# Designing a minibinder for a bacterial resolvase/invertase-type recombinase

The target is a bacterial resolvase/invertase-type recombinase catalytic domain-containing protein.

Target sequence: MKYLSNRKACEILGVHPNTLRNWANTDQIEYIVTPSGQRKFNIESLIGKNKKVTGICYCRVSSPSQRKALLSQVELMQSRYPEHEIVKDIAGGLNFKRRGLRLILKKLLDGDKLELVITDKDRLATAGFEIIEYLVEQNGGKIVVRPK

Starting binder: PPGKRYEELSPEEREEVRRRESERNARYLVELLKEAKREGSPAAGRAFKRAYRALLERDPRTEFARHLRRALQ

The two are predicted to dock like this:
């Protein structure tokens, strides 16, 4: 078990020291106190609580005129992944401000471990796919690309 | 709005659109991060910060990195 100094924990977690102190003061992160009175933090206690995998299939088309194609994506995903949650959008792929994608991004920001299934990368994002991929991977999840 | 669709743009025009939209999307993600922090999630933003560091190692000049850094001060 690795216990880190305040500075190192903040560096790895990417938070301000005041934030880490508030988490410690509200029992939201495990720490020990050394004989010298310094706090040492176990950041793994925050990471380990997100081990349950949530399955999501994401389906998207760019306009309402493509609704039939969206339904086809949904039917394919339900057939292949009957236990996955279906999330769908009718919106362009360049902007992350879509109702369905917002749900996924909020889950990722909450630390959820996702298995995210898409038919191709452009369905998830025409630009910026990589940052979503990094978010998924940093929570221990994966993106699964299943064409057709 | 009139103009070219993304698929009709030159490679150079597409790259500029991608850069602009990446900055807009970074700002949106910071908004979502701030919302999650106001809702009291202790996990809020940890994965995002690790993903941002991975991105920094590959492209340290991203506007997303700058907006995240500022939001977390």
């Amino acid at each position: 078990m690795k216990y880190l100094s305040n500075r190192k924990a903040c560096e790895i977690l990417g938070v301000h020291p005041n934030t880490l102190r508030n988490w410690a003061n509200t029992d939201q992160i495990e720490y020990i106190v050394t004989p010298s009175g310094q706090r040492k933090f176990n950041i793994e206690s925050l990471i380990g609580k997100n081990k349950k995998v949530t399955g999501i299939c994401y389906c998207r088309v760019s306009s309402p005129s493509q609704r039939k194609a969206l339904l086809s994506q949904v039917e394919l995903m339900q057939s292949r992944y009957p236990e996955h949650e279906i999330v769908k959008d009718i919106a362009g792929g360049l902007n992350f401000k879509r109702r369905g994608l917002r749900l996924i991004l909020k889950k990722l920001l909450d630390g959820d471990k996702l298995e995210l299934v898409i038919t191709d990368k452009d369905r998830l994002a025409t630009a910026g796919f990589e940052i979503i991929e990094y978010l998924v991977e940093q929570n221990g999840g994966k993106i699964v690309v299943r064409p057709k | 709005p009139p103009g070219k669709r993304y698929e009709e743009l030159s490679p150079e025009e597409r790259e500029e659109v991608r850069r602009r939209e990446s900055e807009r999307n970074a700002r949106y993600l910071v908004e979502l991060l701030k919302e999650a922090k106001r809702e009291g999630s202790p996990a809020a933003g940890r994965a995002f910060k690790r993903a941002y560091r991975a991105l920094l190692e590959r492209d340290p000049r991203t506007e997303f990195a700058r907006h995240l850094r500022r939001a977390l001060q």

Nothing here has been tested at the bench: all structures and effects on binding are a model's predictions.

## Round 1: A44F

What happens when the binder's Ala44, which grazes target Leu109 from helix 2, becomes phenylalanine?

The modelled interface deteriorates, so the starting design remains the parent sequence. The ring only brushes target Leu109 and Asp110, apparently adding bulk without finding a pocket.

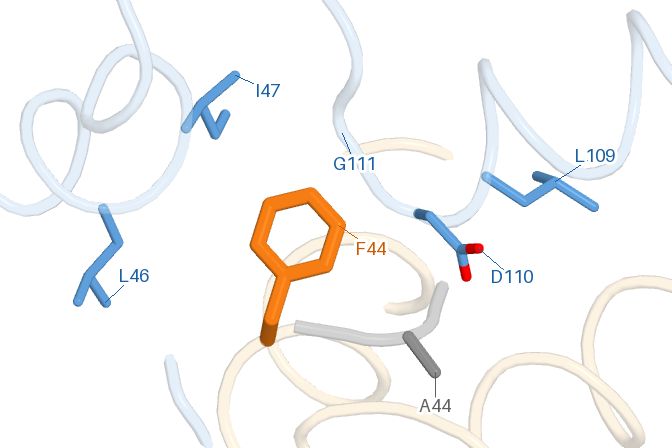
A44F near target Leu109 and Asp110, with the old binder laid onto the new pose, the old side chain gray, the new one orange and target residues blue. These views use one predicted model apiece and draw its polar contacts as dashes; the text follows the consensus of the predictions, so the two can differ.

## Round 2: N25W

Asn25, in binder helix 1, hydrogen-bonds to the backbone of target Leu94 and Phe96. How does tryptophan compare?

It is predicted to be advantageous and is carried forward. The pose shifts, and Trp25 lies against target Phe96, Leu105, Ile131 and Ile132, hydrogen-bonding to the Gly128 backbone. Burying this hydrophobic patch probably compensates for the lost bonds.

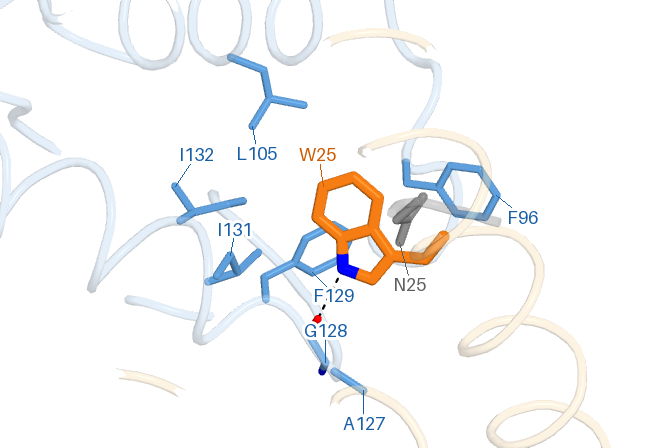
N25W among target Phe96, Leu105, Gly128, Ile131 and Ile132.

## Round 3: R46M + A51V + A54D

In binder helix 2, Arg46 now has no lasting contact, Ala51 meets target Tyr134 and Leu135, and Ala54 meets Tyr134 and Gln138. What follows when all three change?

The predicted effect is strongly negative. Met46 gains packing around target Leu13 and Ile47, but Val51 loses Leu135, and Asp54 loses Gln138 while hydrogen-bonding to Tyr134. The alanine sites may be too tight for larger residues, though no mutation is isolated.

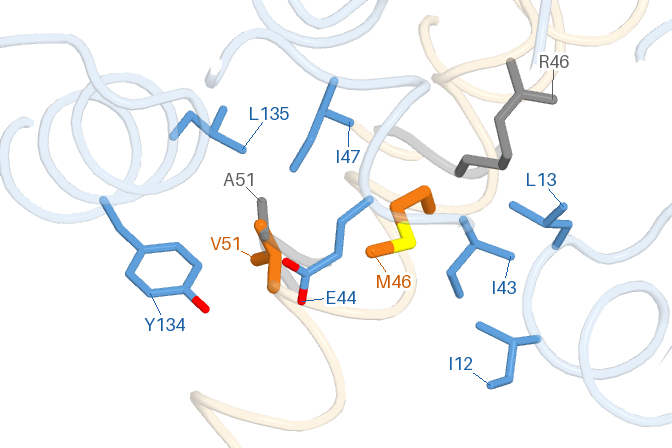
R46M and A51V with target Leu13, Ile47, Tyr134 and Leu135.

## Round 4: V17H + E21P + L33M

These helix 1 positions touch the target lightly: Val17 at Leu94, Glu21 at Leu94 and Phe96, and Leu33 at Leu109. Can they be replaced together?

The modelled interface deteriorates sharply. Pro21 rests on target Leu94, His17 makes no stable contact, and Met33 still skims Leu109. Proline, lacking a backbone amide hydrogen, may disrupt the helix, but blame cannot be assigned to it alone.

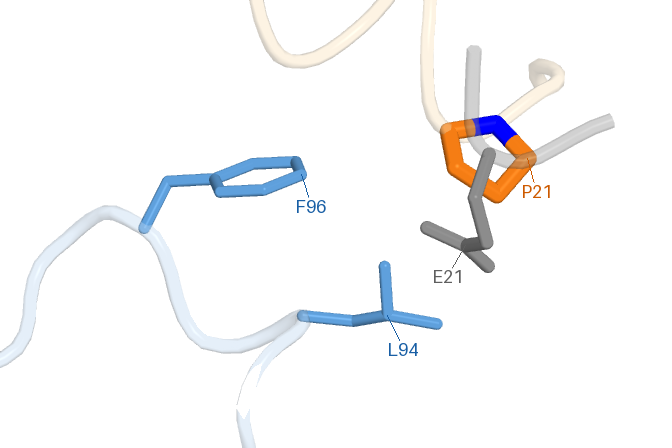
E21P beside target Leu94 and Phe96.

## Round 5: R46L

The binder's Arg46 holds no consistent target contact. What does leucine do there?

The predicted effect is positive, and Leu46 joins the parent sequence. It settles on target Ile47, while binder Pro42 gains target Trp23 and Leu46, and binder Arg50 trades a hydrogen bond to Asn139 for a salt bridge to Glu44. A nonpolar residue plausibly suits this greasy surface better than a charged one.

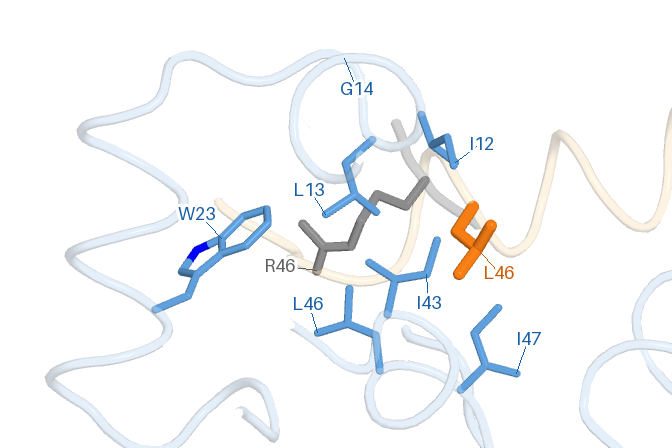
R46L near target Leu13, Trp23, Leu46 and Ile47.

## Round 6: L33N + A47V + H67A

Binder Leu33 skims target Leu109, Ala47 sits loosely among target Ile47, Leu108, Leu109, Leu135 and Asn139, and His67 has no regular partner. How does this combination fare?

The modelled interface improves, and all three mutations are kept. Val47 packs against target Ile47 and Asn139, while contacts at 33 and 67 are unchanged. Filling spare room with valine is a likely explanation, although it is not tested alone.

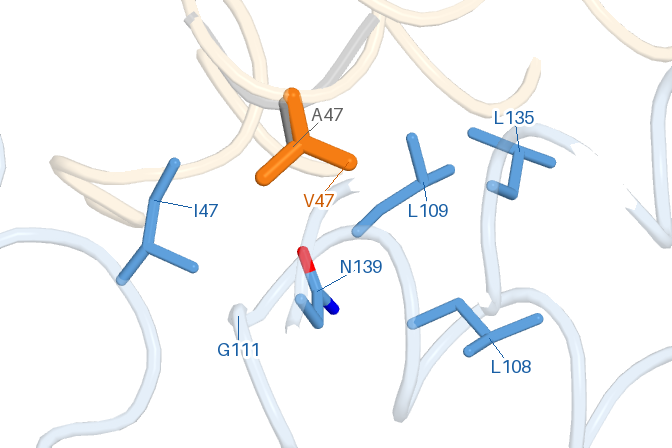
A47V among target Ile47, Leu108, Leu109, Leu135 and Asn139.

## Round 7: R5L + A44V + R58L

Binder Arg5 has no lasting contact, Ala44 nestles against target Leu109 with a backbone hydrogen bond, and Arg58 lies on Tyr134 and pairs with Glu137. What do larger or less polar replacements bring?

They are predicted to be very damaging. Leu5 stays unengaged, Val44 loses the backbone bond, and Leu58 keeps target Tyr134 but forfeits the salt bridge. Binder Ser41 and Asp59 also lose hydrogen bonds. Crowding at 44, the missing charge at 58, or both could be responsible.

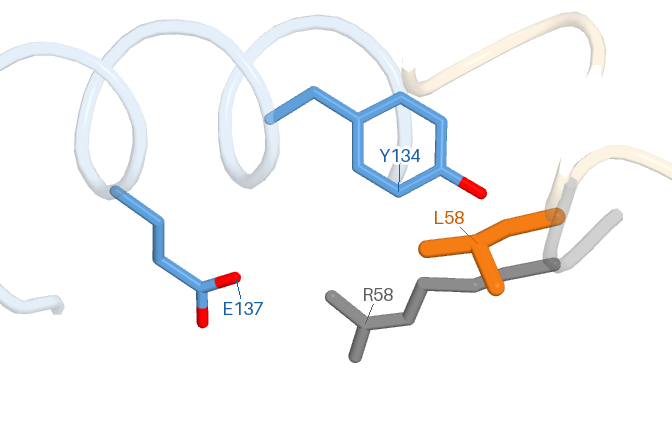
R58L beside target Tyr134 and Glu137.

## Round 8: E21D

Does shortening binder Glu21, which rests on target Leu94, make a difference?

The mutation is predicted to be tolerated, with no clear gain, so the parent sequence stands. Asp21 still reaches Leu94, suggesting that the extra length is unnecessary.

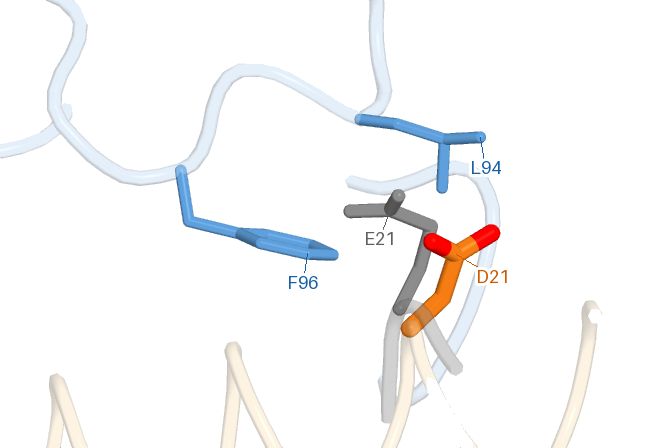
E21D near target Leu94 and Phe96.

## Round 9: T62D

Thr62, in a binder loop, hydrogen-bonds to target Glu130. What if it becomes aspartate?

A strongly negative effect is predicted. Asp62 holds no contact, and binder Arg58 loses its salt bridge to target Glu137. Aspartate normally cannot donate a hydrogen bond as threonine does, and its charge probably repels Glu130.

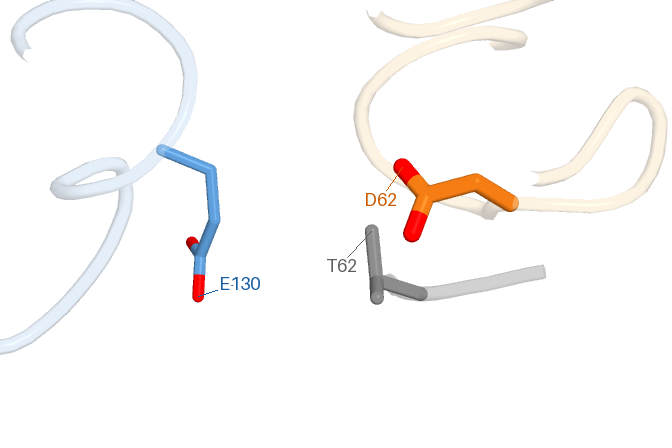
T62D with target Glu130.

## Round 10: R5K + L29I + L68E

Binder Arg5 has no stable partner, Leu29 presses on target Ile131, and Leu68 brushes it from helix 3. How does the design respond to these mutations?

The modelled interface deteriorates badly. Lys5 remains unengaged, Ile29 switches to target Leu105, and Glu68 still grazes Ile131, which also loses contact with binder Leu55. Altered packing and a charge near this hydrophobic patch are both possible causes.

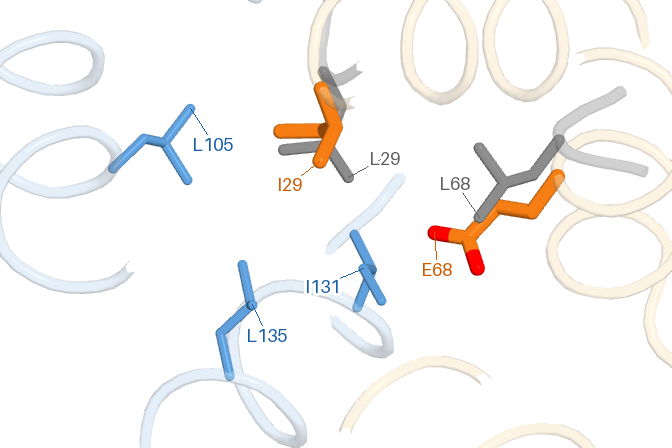
L29I and L68E with target Leu105, Ile131 and Leu135.

## Round 11: W25K

Binder Trp25 covers the patch around target Phe96 and Ile131 and bonds to the Ala127 and Gly128 backbone. How does lysine behave here?

It is predicted to be highly damaging. Lys25 lies along target Leu94, Phe96 and Ala127 without hydrogen bonds. It seems to offer neither tryptophan's burial nor asparagine's backbone bonding.

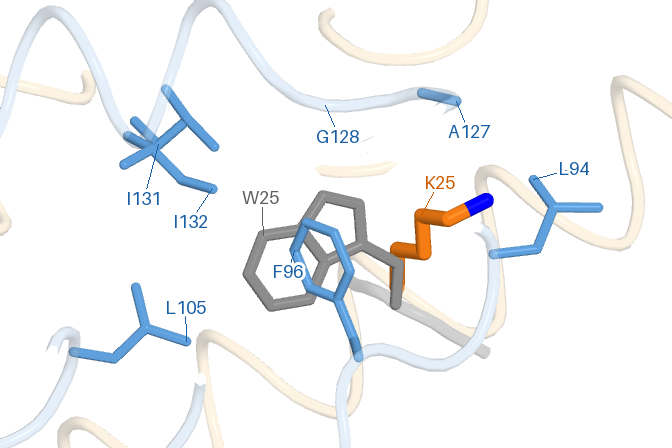
W25K among target Leu94, Phe96, Ala127 and Ile131.

## Round 12: E35S

Glu35, in binder helix 1, forms salt bridges with target Arg102 and Lys106. What is the effect of serine?

The predicted effect is neutral, and the parent sequence is retained. Ser35 loses both bridges, so they appear to contribute little, perhaps because water competes for these charges.

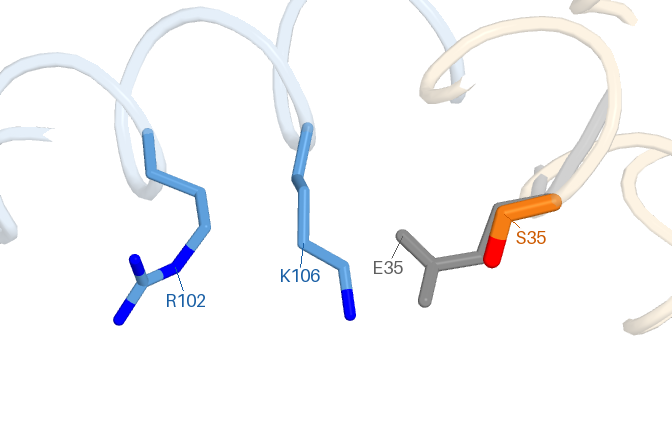
E35S near target Arg102 and Lys106.

## Round 13: R5L

Binder Arg5 sits in a loop without a lasting target contact. What does leucine do on its own?

The modelled interface is essentially unchanged, and the mutation is not kept. Leu5 is equally unengaged, which points to A44V, R58L or both as the trouble in round 7.

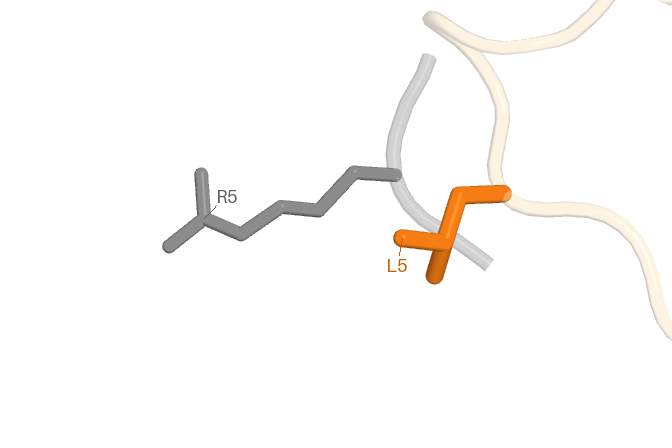
R5L, with the old binder laid onto the new pose and no target residue close enough to draw.

## Round 14: S22K + K49R + A54P

Binder Ser22 brushes target Ala127, Lys49 bonds to the Ile12 backbone, and Ala54 rests on Tyr134. What comes of changing them together?

The predicted effect is severely negative. Lys22 gains a salt bridge to target Glu130 and Arg49 keeps the backbone bond, but Pro54 leaves Tyr134, and binder Ala44 and Leu55 lose packing. Proline distorting helix 2 is a plausible, unisolated cause.

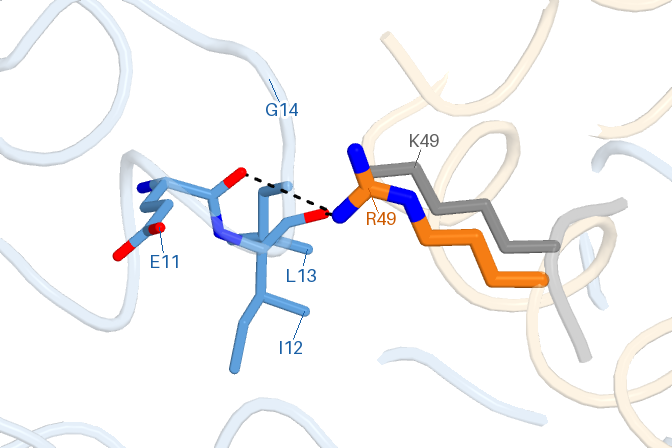
K49R beside target Glu11, Ile12 and Leu13.

## Round 15: E21N

Binder Glu21 leans on target Leu94. Does swapping its charge for an amide matter?

Asparagine is predicted to be tolerated, leaving the parent sequence as it is. Asn21 keeps the contact, and binder Arg24 gains a hydrogen bond to the Leu94 backbone without evident benefit. The charge at 21 seems dispensable.

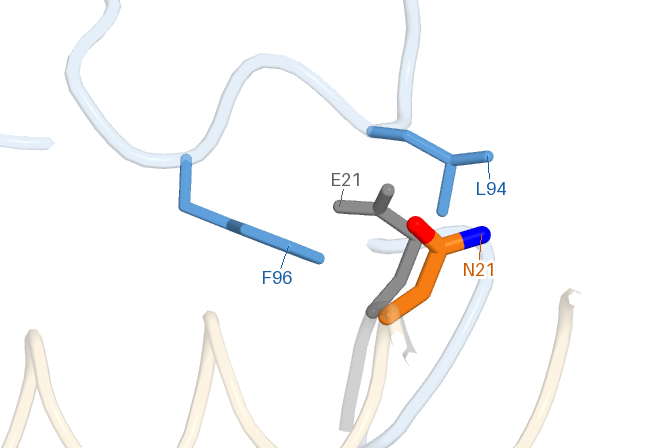
E21N near target Leu94 and Phe96.

## Round 16: R18F + W25N + A36R

Along binder helix 1, Arg18 grazes target Ala127, Trp25 covers the Phe96 patch, and Ala36 lightly touches Lys106 and Leu109. How do these three mutations perform?

Together they are predicted to be advantageous, and all enter the parent sequence. Phe18 packs against target Ala127, and the restored Asn25 bonds to the backbone of Leu94, Phe96 and Ala127. Arg36 lies across Leu109 and forms a salt bridge with Asp110, despite the like charge of nearby Lys106. These gains may outweigh the lost tryptophan, but they do not show that asparagine alone is preferable.

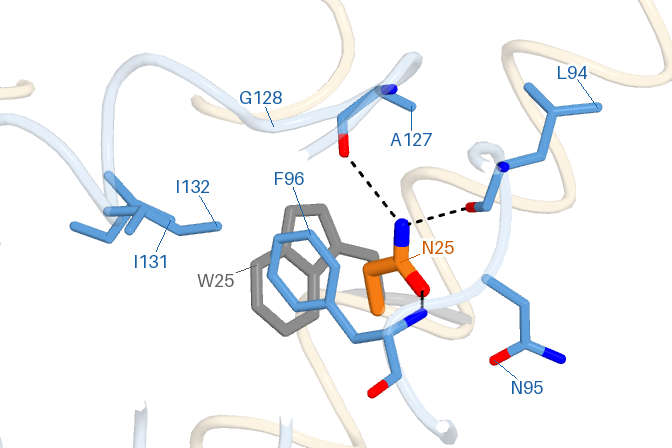
W25N among target Leu94, Asn95, Phe96 and Ala127.

## Round 17: E35M

Binder Glu35 now pairs only with target Arg102. What does methionine change?

The modelled interface holds about level, so Glu35 stays. Met35 exchanges the salt bridge for packing on target Lys106, again suggesting a permissive position.

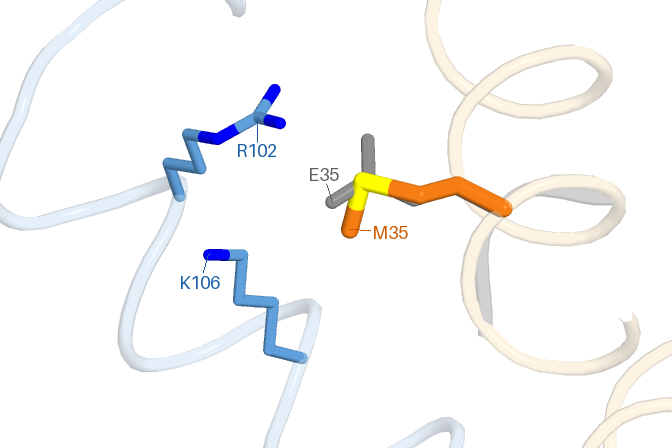
E35M near target Arg102 and Lys106.

## Round 18: N25E + G40V + R58H

Binder Asn25 bonds to the target backbone, Gly40 skims Trp23 and Gln28, and Arg58 engages Tyr134 and Glu137. What results from replacing all three?

The set is predicted to be damaging. Glu25 retains only the bond to target Phe96, Val40 meets Asp110, and His58 loses the salt bridge. Binder Thr62 also releases target Glu130. The thinner polar network may explain the decline, though the mutations cannot be separated.

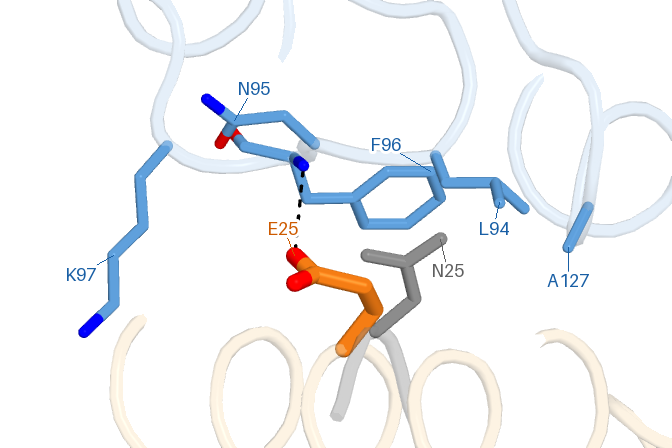
N25E beside target Leu94, Phe96 and Ala127.

## Round 19: R36K

Binder Arg36 lies on target Lys106 and Leu109 and pairs with Asp110. How does lysine compare?

The predicted effect is neutral, and arginine remains. Lys36 preserves the packing and salt bridge, so either long, positive side chain appears to serve.

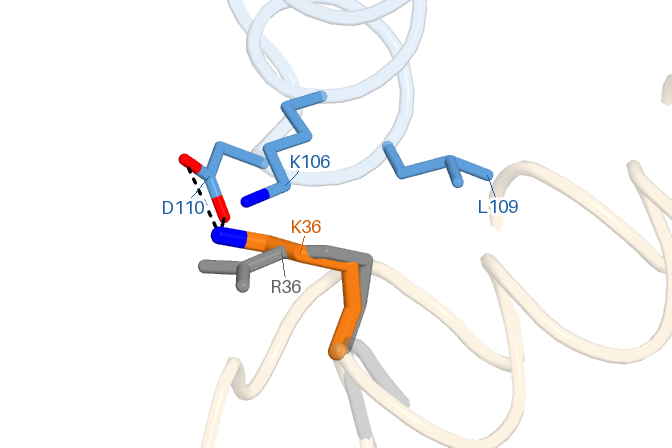
R36K with target Lys106, Leu109 and Asp110.

## The final design

The best design comes from round 16 and carries R18F + L33N + A36R + R46L + A47V + H67A. It is predicted to be far better than the start, with a confidently modelled interface.

Final binder: PPGKRYEELSPEEREEVFRRESERNARYLVELNKERKREGSPAAGLVFKRAYRALLERDPRTEFARALRRALQ

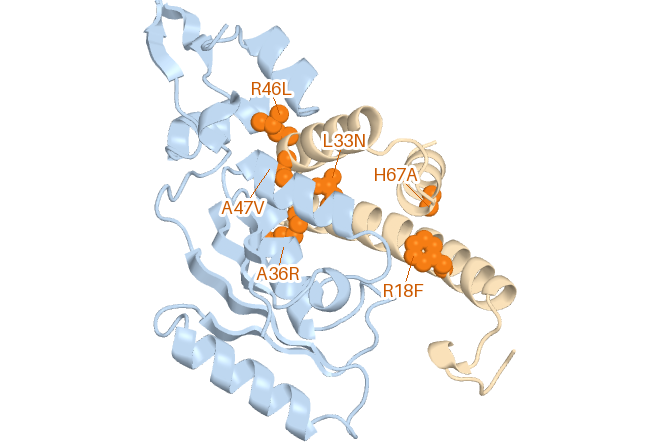
The whole final complex, with the target pale blue, the binder pale orange and side chains that differ from the start as orange spheres.

## What does this target want from a binder?

The predictions favor nonpolar cover for the target's hydrophobic surfaces. Binder Tyr28 and Phe64 meet target Phe96; Leu29, Leu55 and Phe64 meet Ile131; Leu32 and Phe48 meet Leu109; and Leu46 and Val47 meet Ile47. Binder position 25 works with either a buried tryptophan or a backbone-bonding asparagine, the latter alongside Phe18 and Arg36.

Around that core, they favor partners for the target's acidic residues: threonine at binder position 62 for Glu130, arginine or lysine at 36 for Asp110, and probably arginine at 58 for Glu137. Alanine looks safest at 44 and, less certainly, at 51 and 54. Positions 5, 21 and 35 accept the single substitutions tried.

They disfavor phenylalanine at binder position 44, lysine at 25 and aspartate at 62. Helical prolines and glutamate at 25 or 68 also look risky, though that evidence comes only from combined mutations.